# Nanobody designs against a DUF5776 domain from Levilactobacillus brevis

The nanobody covers a surface of short strands and loops on the DUF5776 domain-containing protein of Levilactobacillus brevis, where histidines and tyrosines sit among aliphatic and polar side chains. All structures and binding effects here are computed rather than measured, and could be mistaken.

Target: MYRDVQFTKQNRRHWYQRQPQTKRPQFVVTGYARTKAGTLRYQIHDVNHHSATDGQRGYITANSKFVMPTYYQTAPKRIKVISPHGVNAYRQINLTQKKRHYRVGTTITVKAIKSYHLTTRLVLSNGTYVTANKILVAKK

Starting nanobody: EVQLVESGGGLVQAGGSLRLFCAASGFDIDFLDSAWLRQAPGKRREWVALIDLYGNTYYADSVKDRFTISRDNAKNTVSLQMNSLKPEDTAIYFCARRDVDFRLLWGQGTQVTVSS

Predicted starting complex, target first:
């Protein structure tokens, strides 16, 4: 986890090699900053439980080859369920009161996106909510 | 509110086996990963086993090849099969599960006591 907004060799020990979307390090975006050189950084809470930095806060690069925001920040038109267990659509934004289950591989049309605490939610046409977690769903 | 409840603890002789269960109660929500941790008297809580979203399992060296973590997504439960138990395995065992918001939820713990 980086404690400042500049990259150094020592700060790189927590960067990950390029991986598929489901294997890339995940973080929750809590803010944005630019370095003196103008490089965009995400202010983050690291949520990758396979990492020694899980739960730590700091700044990381916005380079999607190595890391990505955990939740979609803008509404994709369609998503594919990539969670091996599927995902549920819920009546409540806090992902409670299950209304429907979607199996892995299902394509779902997304109407909108809403913020919910440090996360986002995908809103379906019937007003139900689905996780926007990129480990569970992928933009089509 | 979702609560985790451990069960299956108890007293067992060394060399014996025990199976712990962790059930989610309340609302039906999804979890990303799940873990078992333990705390022996006078010691820090330590990690024991983890199962990730894809079913990959990871174990502390002290329990490797003796313990098996499993998950049943239909029942929304996690279990820990503990074989070849040793007195050193005596501890309170806690279930922890991480939901899709990356909140870490804990159970209240279940006592496992291994007599020599």
């Amino acid at each position: 986890m980086y404690r400042d907004v500049q990259f150094t060799k020592q700060n790189r020990r927590h960067w990950y090699q390029r991986q598929p979307q489901t294997k890339r390090p995940q973080f929750v975006v809590t803010g944005y900053a630019r370095t003196k050189a103008g490089t965009l950084r995400y202010q983050i809470h690291d949520v990758n439980h396979h990492s020694a930095t899980d739960g730590q806060r700091g700044y990381i690069t916005a380079n999607s080859k190595f890391v990505m925001p955990t939740y979609y920040q803008t509404a994709p038109k369609r998503i594919k369920v990539i969670s091996p267990h599927g995902v549920n659509a819920y009546r409540q934004i806090n992902l409670t009161q299950k209304k429907r289950h979607y199996r892995v591989g299902t394509t779902i049309t997304v109407k909108a996106i809403k913020s919910y605490h440090l996360t986002t939610r995908l809103v379906l046409s019937n007003g139900t909510y689905v996780t926007a977690n990129k480990i569970l769903v992928a933009k089509k | 509110e979702v609560q985790l409840v451990e069960s299956g603890g108890g007293l067992v002789q060394a060399g014996g086996s025990l199976r712990l269960f962790c059930a989610a109660s309340g609302f039906d929500i999804d979890f990303l990963d799940s873990a078992w941790l333990r705390q022996a008297p006078g010691k820090r809580r330590e990690w024991v086993a983890l199962i990730d979203l894809y079913g990959n399992t990871y174990y502390a060296d002290s329990v490797k090849d003796r313990f098996t973590i499993s998950r049943d997504n239909a029942k929304n439960t996690v279990s820990l099969q503990m074989n070849s138990l040793k007195p050193e395995d005596t501890a309170i065992y806690f279930c922890a599960r991480r939901d899709v918001d990356f909140r870490l939820l804990w159970g209240q713990g279940t006592q496992v006591t291994v007599s020599s």

Numbering is sequential along each chain. Substitutions are always in the binder, and each design is compared with the parent sequence, the best one so far.

## 1. L53I

When you put L53I into the binder, predicted affinity falls. In CDR2, L53 rests against target P84 and L136, and its backbone hydrogen-bonds to target H85. Isoleucine is similarly hydrophobic but branches nearer the backbone. The variant has no reliable pose, so contacts cannot explain the drop.

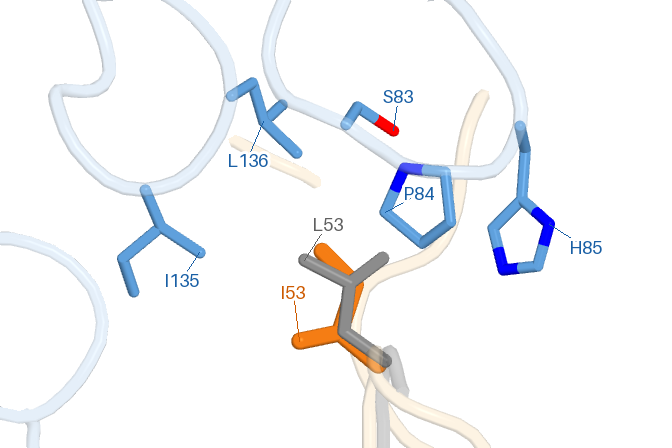
L53I overlaid on the parent pose near target P84, H85 and L136, with the old side chain gray, the new one orange and target residues blue. These views use one predicted model apiece and draw its polar contacts as dashes; the text counts only contacts that most of the models share.

## 2. Y54G

Our model estimates that Y54G diminishes binding. The CDR2 tyrosine lies against target P84, a favorable pairing of aromatic and proline rings. Glycine removes that surface and may loosen the loop, and no dependable pose emerges.

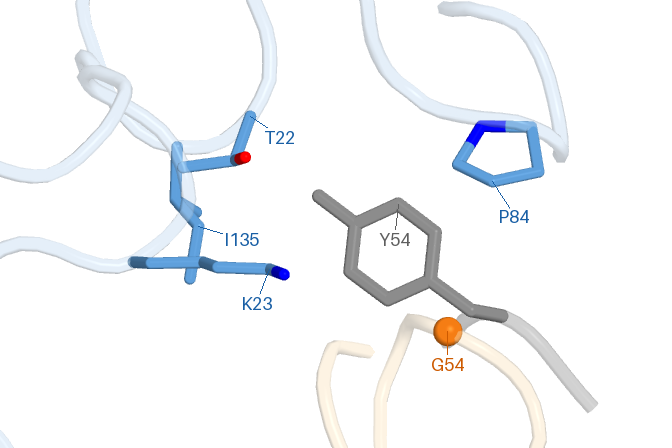
Y54G beside target T22, K23, P84 and I135.

## 3. D101Y

We'd call D101Y a predicted loser for binding. D101 in CDR3 touches target T119 and forms a salt bridge with target R121. Tyrosine is bulky and neutral, so losing the charge pair plausibly contributes, although the variant's placement is uncertain.

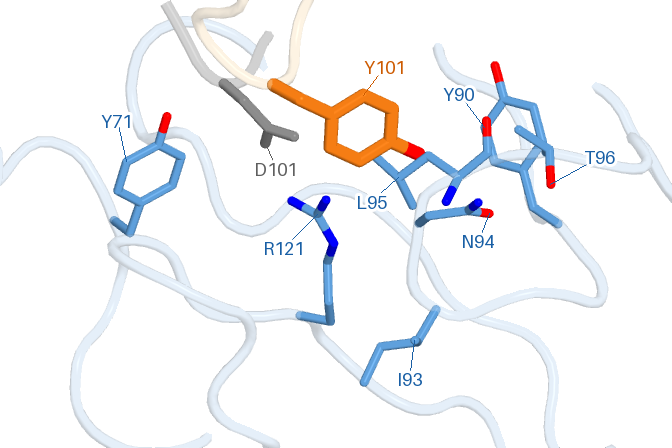
D101Y overlaid on the parent pose near target Y71, L95 and R121.

## 4. D30H

Status of D30H: predicted affinity is diminished versus the parent sequence. D30 in CDR1 hydrogen-bonds to target N88. A histidine ring may be too large or wrongly oriented to replace the carboxylate, and the variant finds no convincing pose.

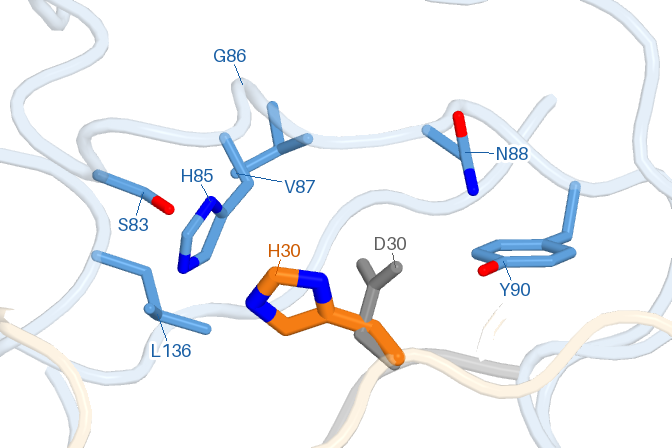
D30H overlaid on the parent pose near target V87, N88 and Y90.

## 5. F31H

In the modelled complex, F31H is an affinity-enhancing substitution, and it enters the parent sequence. Neither residue at this CDR1 position touches the target consistently. The pose shifts: binder V100 gains contact with target T131, while binder L53 and N73 lose their packing against target L136 and H85, respectively. Any benefit seems indirect, perhaps through loop shape.

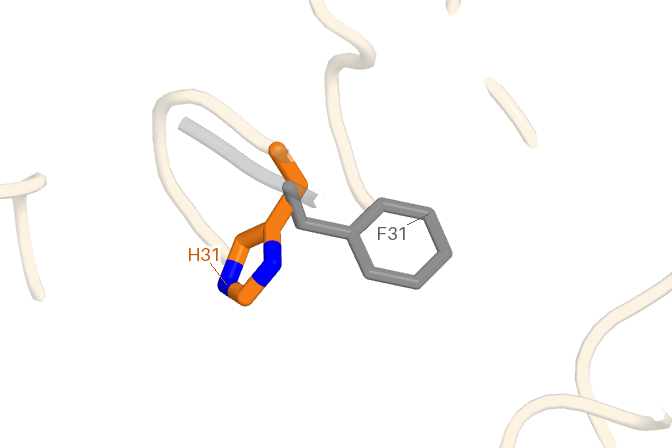
F31H with the old binder overlaid on the new pose and no target residue close enough to draw.

## 6. F27N, I29A and L53I

Relative to the parent sequence, F27N with I29A and L53I is predicted to bind better, and all three are carried forward. In CDR1, position 27 has no persistent contact before or after. I29 lies against target H85, whereas the smaller A29 only grazes target N88 and Y90. In CDR2, I53 keeps the leucine's contacts with target P84 and H85 and adds S83 and I135.

As the pose shifts, the backbone of binder D28 hydrogen-bonds to target N88, binder D30 settles against target N88 and L136, and binder F102 leaves target I135. No single substitution can take the credit. L53I alone fared worse in design 1, so its effect may depend on its neighbors.

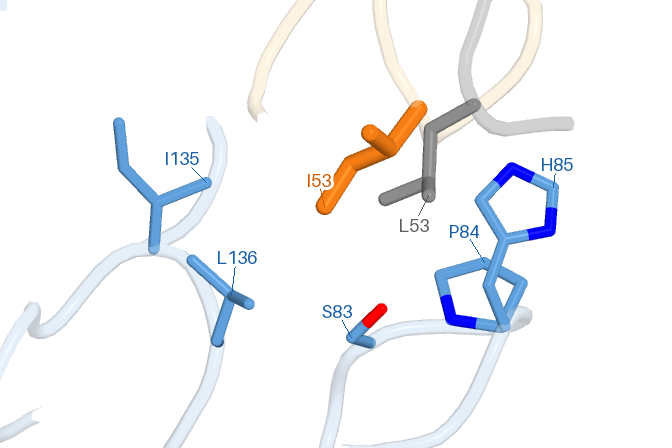
L53I beside target S83, P84, H85 and I135.

## 7. R103P

When you put R103P into the binder, predicted affinity falls sharply. R103 in CDR3 only brushes target H117, too little to explain the loss. Proline restricts the backbone and may distort the adjacent binding residues, but there is no trustworthy pose to confirm this.

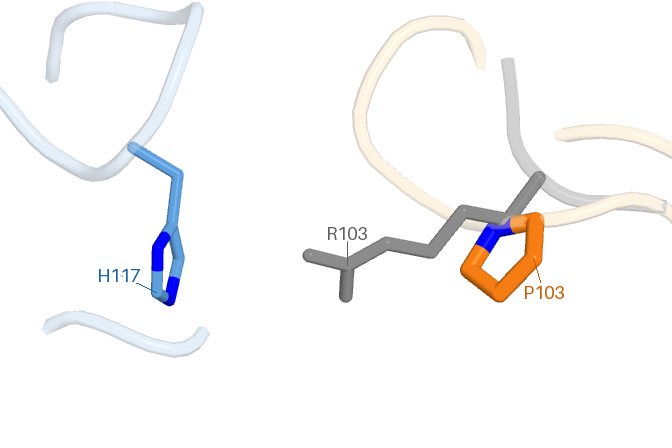
R103P overlaid on the parent pose near target H117.

## 8. D30L, I53G and L104V

Our model estimates that D30L with I53G and L104V greatly diminishes binding. Binder D30 now nestles among target V87, N88, Y90 and L136, hydrogen-bonding to the N88 backbone and to Y90. Leucine's side chain cannot make such bonds. Glycine removes the I53 side chain from target S83, P84, H85 and I135, while L104 in CDR3 merely skims target H49. The pose is unresolved, and the effects cannot be separated.

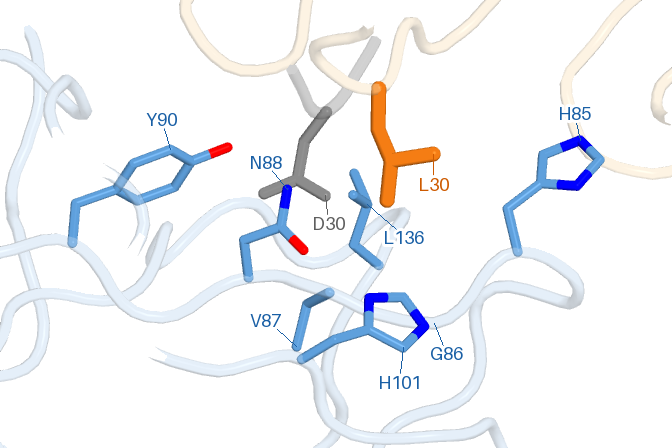
D30L overlaid on the parent pose near target V87, N88, Y90 and L136.

## 9. D30E

We'd call D30E a loser for predicted binding. Glutamate keeps the charge, packing and side-chain hydrogen bonds, but the bond from its own backbone to target Y90 disappears. The pose shifts, and binder D28, Y54 and F102 lose contacts with target N88, T22 and Q26, respectively. The extra methylene probably pushes the loop out of position.

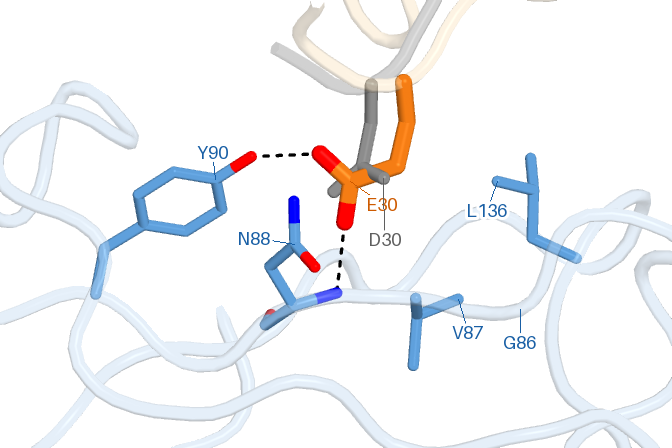
D30E beside target V87, N88, Y90 and L136.

## 10. D30W, L32N and R103F

Status of D30W with L32N and R103F: predicted affinity is far below the parent's. Tryptophan puts a large ring in the aspartate's hydrogen-bonding site, asparagine replaces the hydrophobic CDR1 contact between L32 and target I135, and phenylalanine removes a charge near target H117. No credible pose results, and any of the three could be responsible.

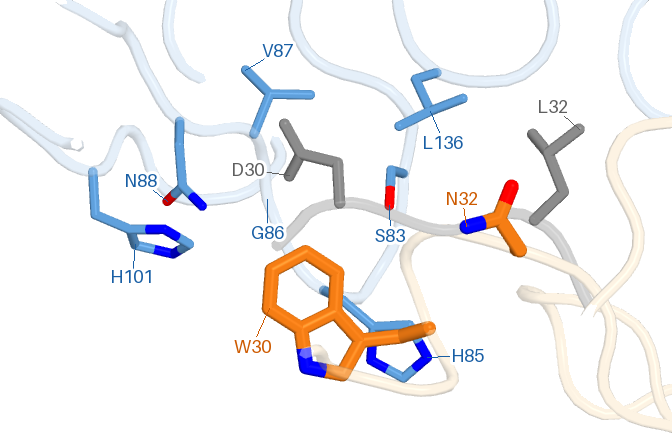
D30W and L32N overlaid on the parent pose near target H85, N88 and L136.

## 11. I53F

In the modelled complex, I53F is a strongly affinity-reducing substitution. Phenylalanine still meets target S83, P84, H85 and I135, and even adds a backbone hydrogen bond to H85. However, the pose shifts, and binder Y54 loses its packing against target T22 and I82 and its hydrogen bond to the I82 backbone. The larger ring appears to fit at its neighbor's expense.

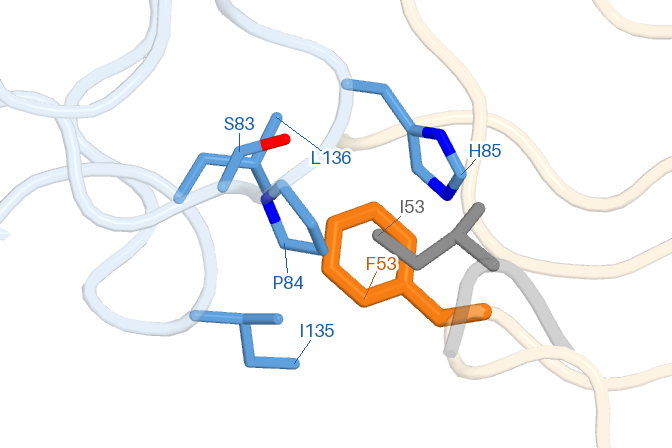
I53F beside target S83, P84, H85 and I135.

## 12. D30N, I53L and Y58P

Relative to the parent sequence, D30N with I53L and Y58P is predicted to bind worse. In a different pose, binder N30 hydrogen-bonds to target Y90 and the backbone of G86 and N88, but lacks the aspartate's packing. Binder L53 reaches only target P84 and H85, and P58 in CDR2 loses the tyrosine's contact with target H50. Each loss may contribute.

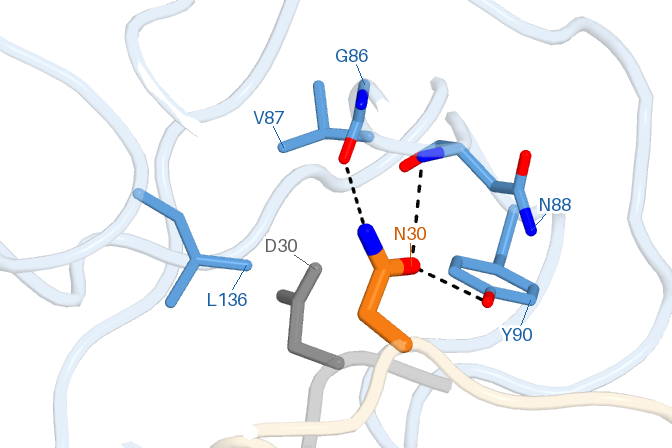
D30N near target G86, N88 and Y90, with the old binder overlaid on the new pose.

## 13. V100W

When you put V100W into the binder, expected affinity drops steeply. V100 in CDR3 fits against target T131 and L136 while its backbone hydrogen-bonds to target Y71 and N133. Tryptophan is probably too large to let the backbone approach so closely, and the variant has no well-defined pose.

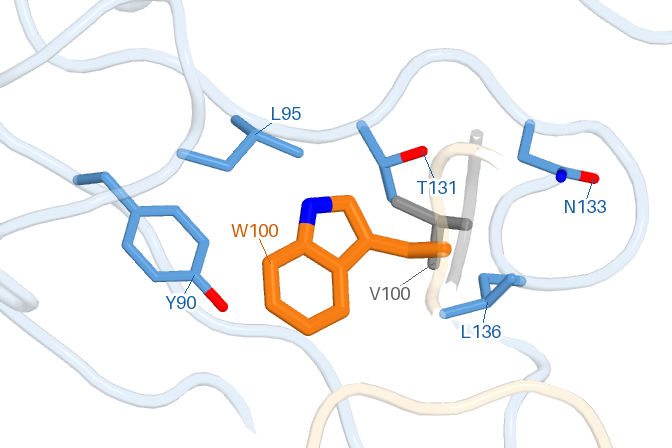
V100W overlaid on the parent pose near target T131, N133 and L136.

## 14. D33S

Our model estimates that D33S boosts binding, and it joins the parent sequence. This CDR1 aspartate hydrogen-bonds to target H49 in the starting design, but has no lasting contact in the parent, and neither does serine. Binder I53 loses target P84 and I135, and binder F102 loses target V28. These changes do not explain the gain, though shedding an unpaired charge might help.

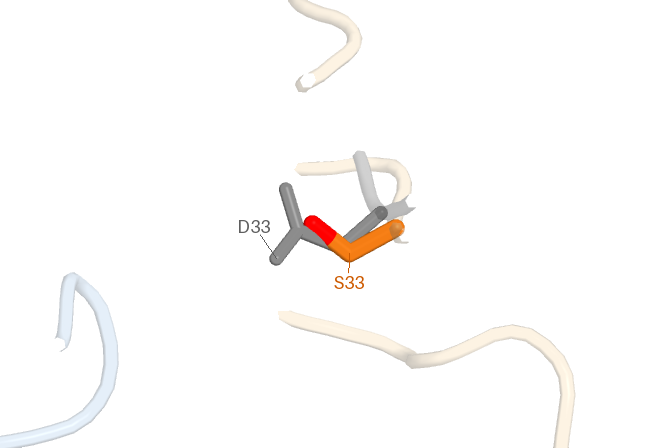
D33S, with no target residue close enough to draw.

## 15. N56Q

We'd call N56Q about neutral for predicted binding, so the parent sequence stands. Both amides at this CDR2 position make only glancing contact with target K23, which probably leaves the extra length little to affect.

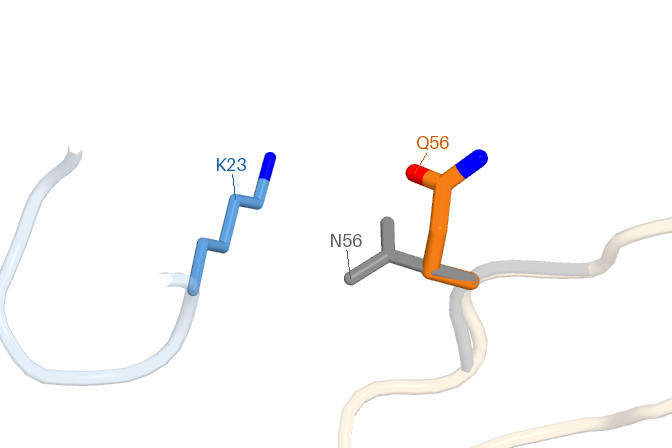
N56Q beside target K23.

## The best design

Design 14, carrying F27N, I29A, F31H, D33S and L53I, is the best overall. It is predicted to bind far better than the start, with a confidently modelled interface.

Final nanobody: EVQLVESGGGLVQAGGSLRLFCAASGNDADHLSSAWLRQAPGKRREWVALIDIYGNTYYADSVKDRFTISRDNAKNTVSLQMNSLKPEDTAIYFCARRDVDFRLLWGQGTQVTVSS

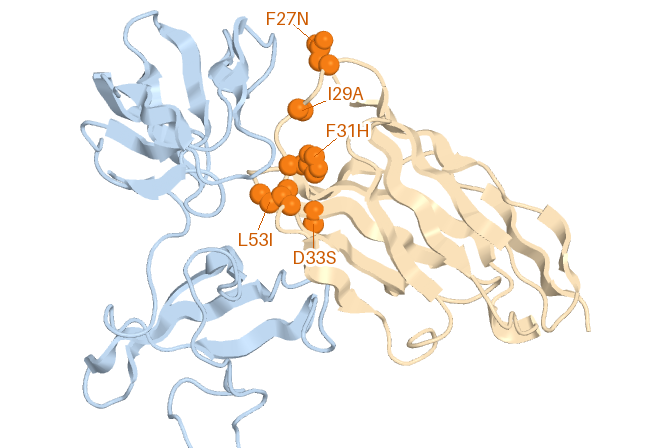
The final complex, with the target pale blue, the binder pale orange and side chains that differ from the start as orange spheres.

## What the target wants

The predictions favor aspartate at binder position 30, where a short carboxylate and its backbone both hydrogen-bond into the site around target N88 and Y90. In CDR3, they favor compact V100 against target T131 and L136, and acidic D101 opposite target R121. Binder F102 covers target Q26, V47, T70 and Y71, although no design tests it.

In CDR2, they favor a medium aliphatic residue at 53 beside target H85, with isoleucine in the final context, and tyrosine at 54 against target P84. Binder W47, L50, Y58 and R98 surround target H49 and H50. Histidine at binder position 31 and serine at 33 appear to help indirectly.

The predictions argue against longer or bulkier residues at binder position 30, large aromatics at 53, 100 and 101, glycine at 54 and proline at 103.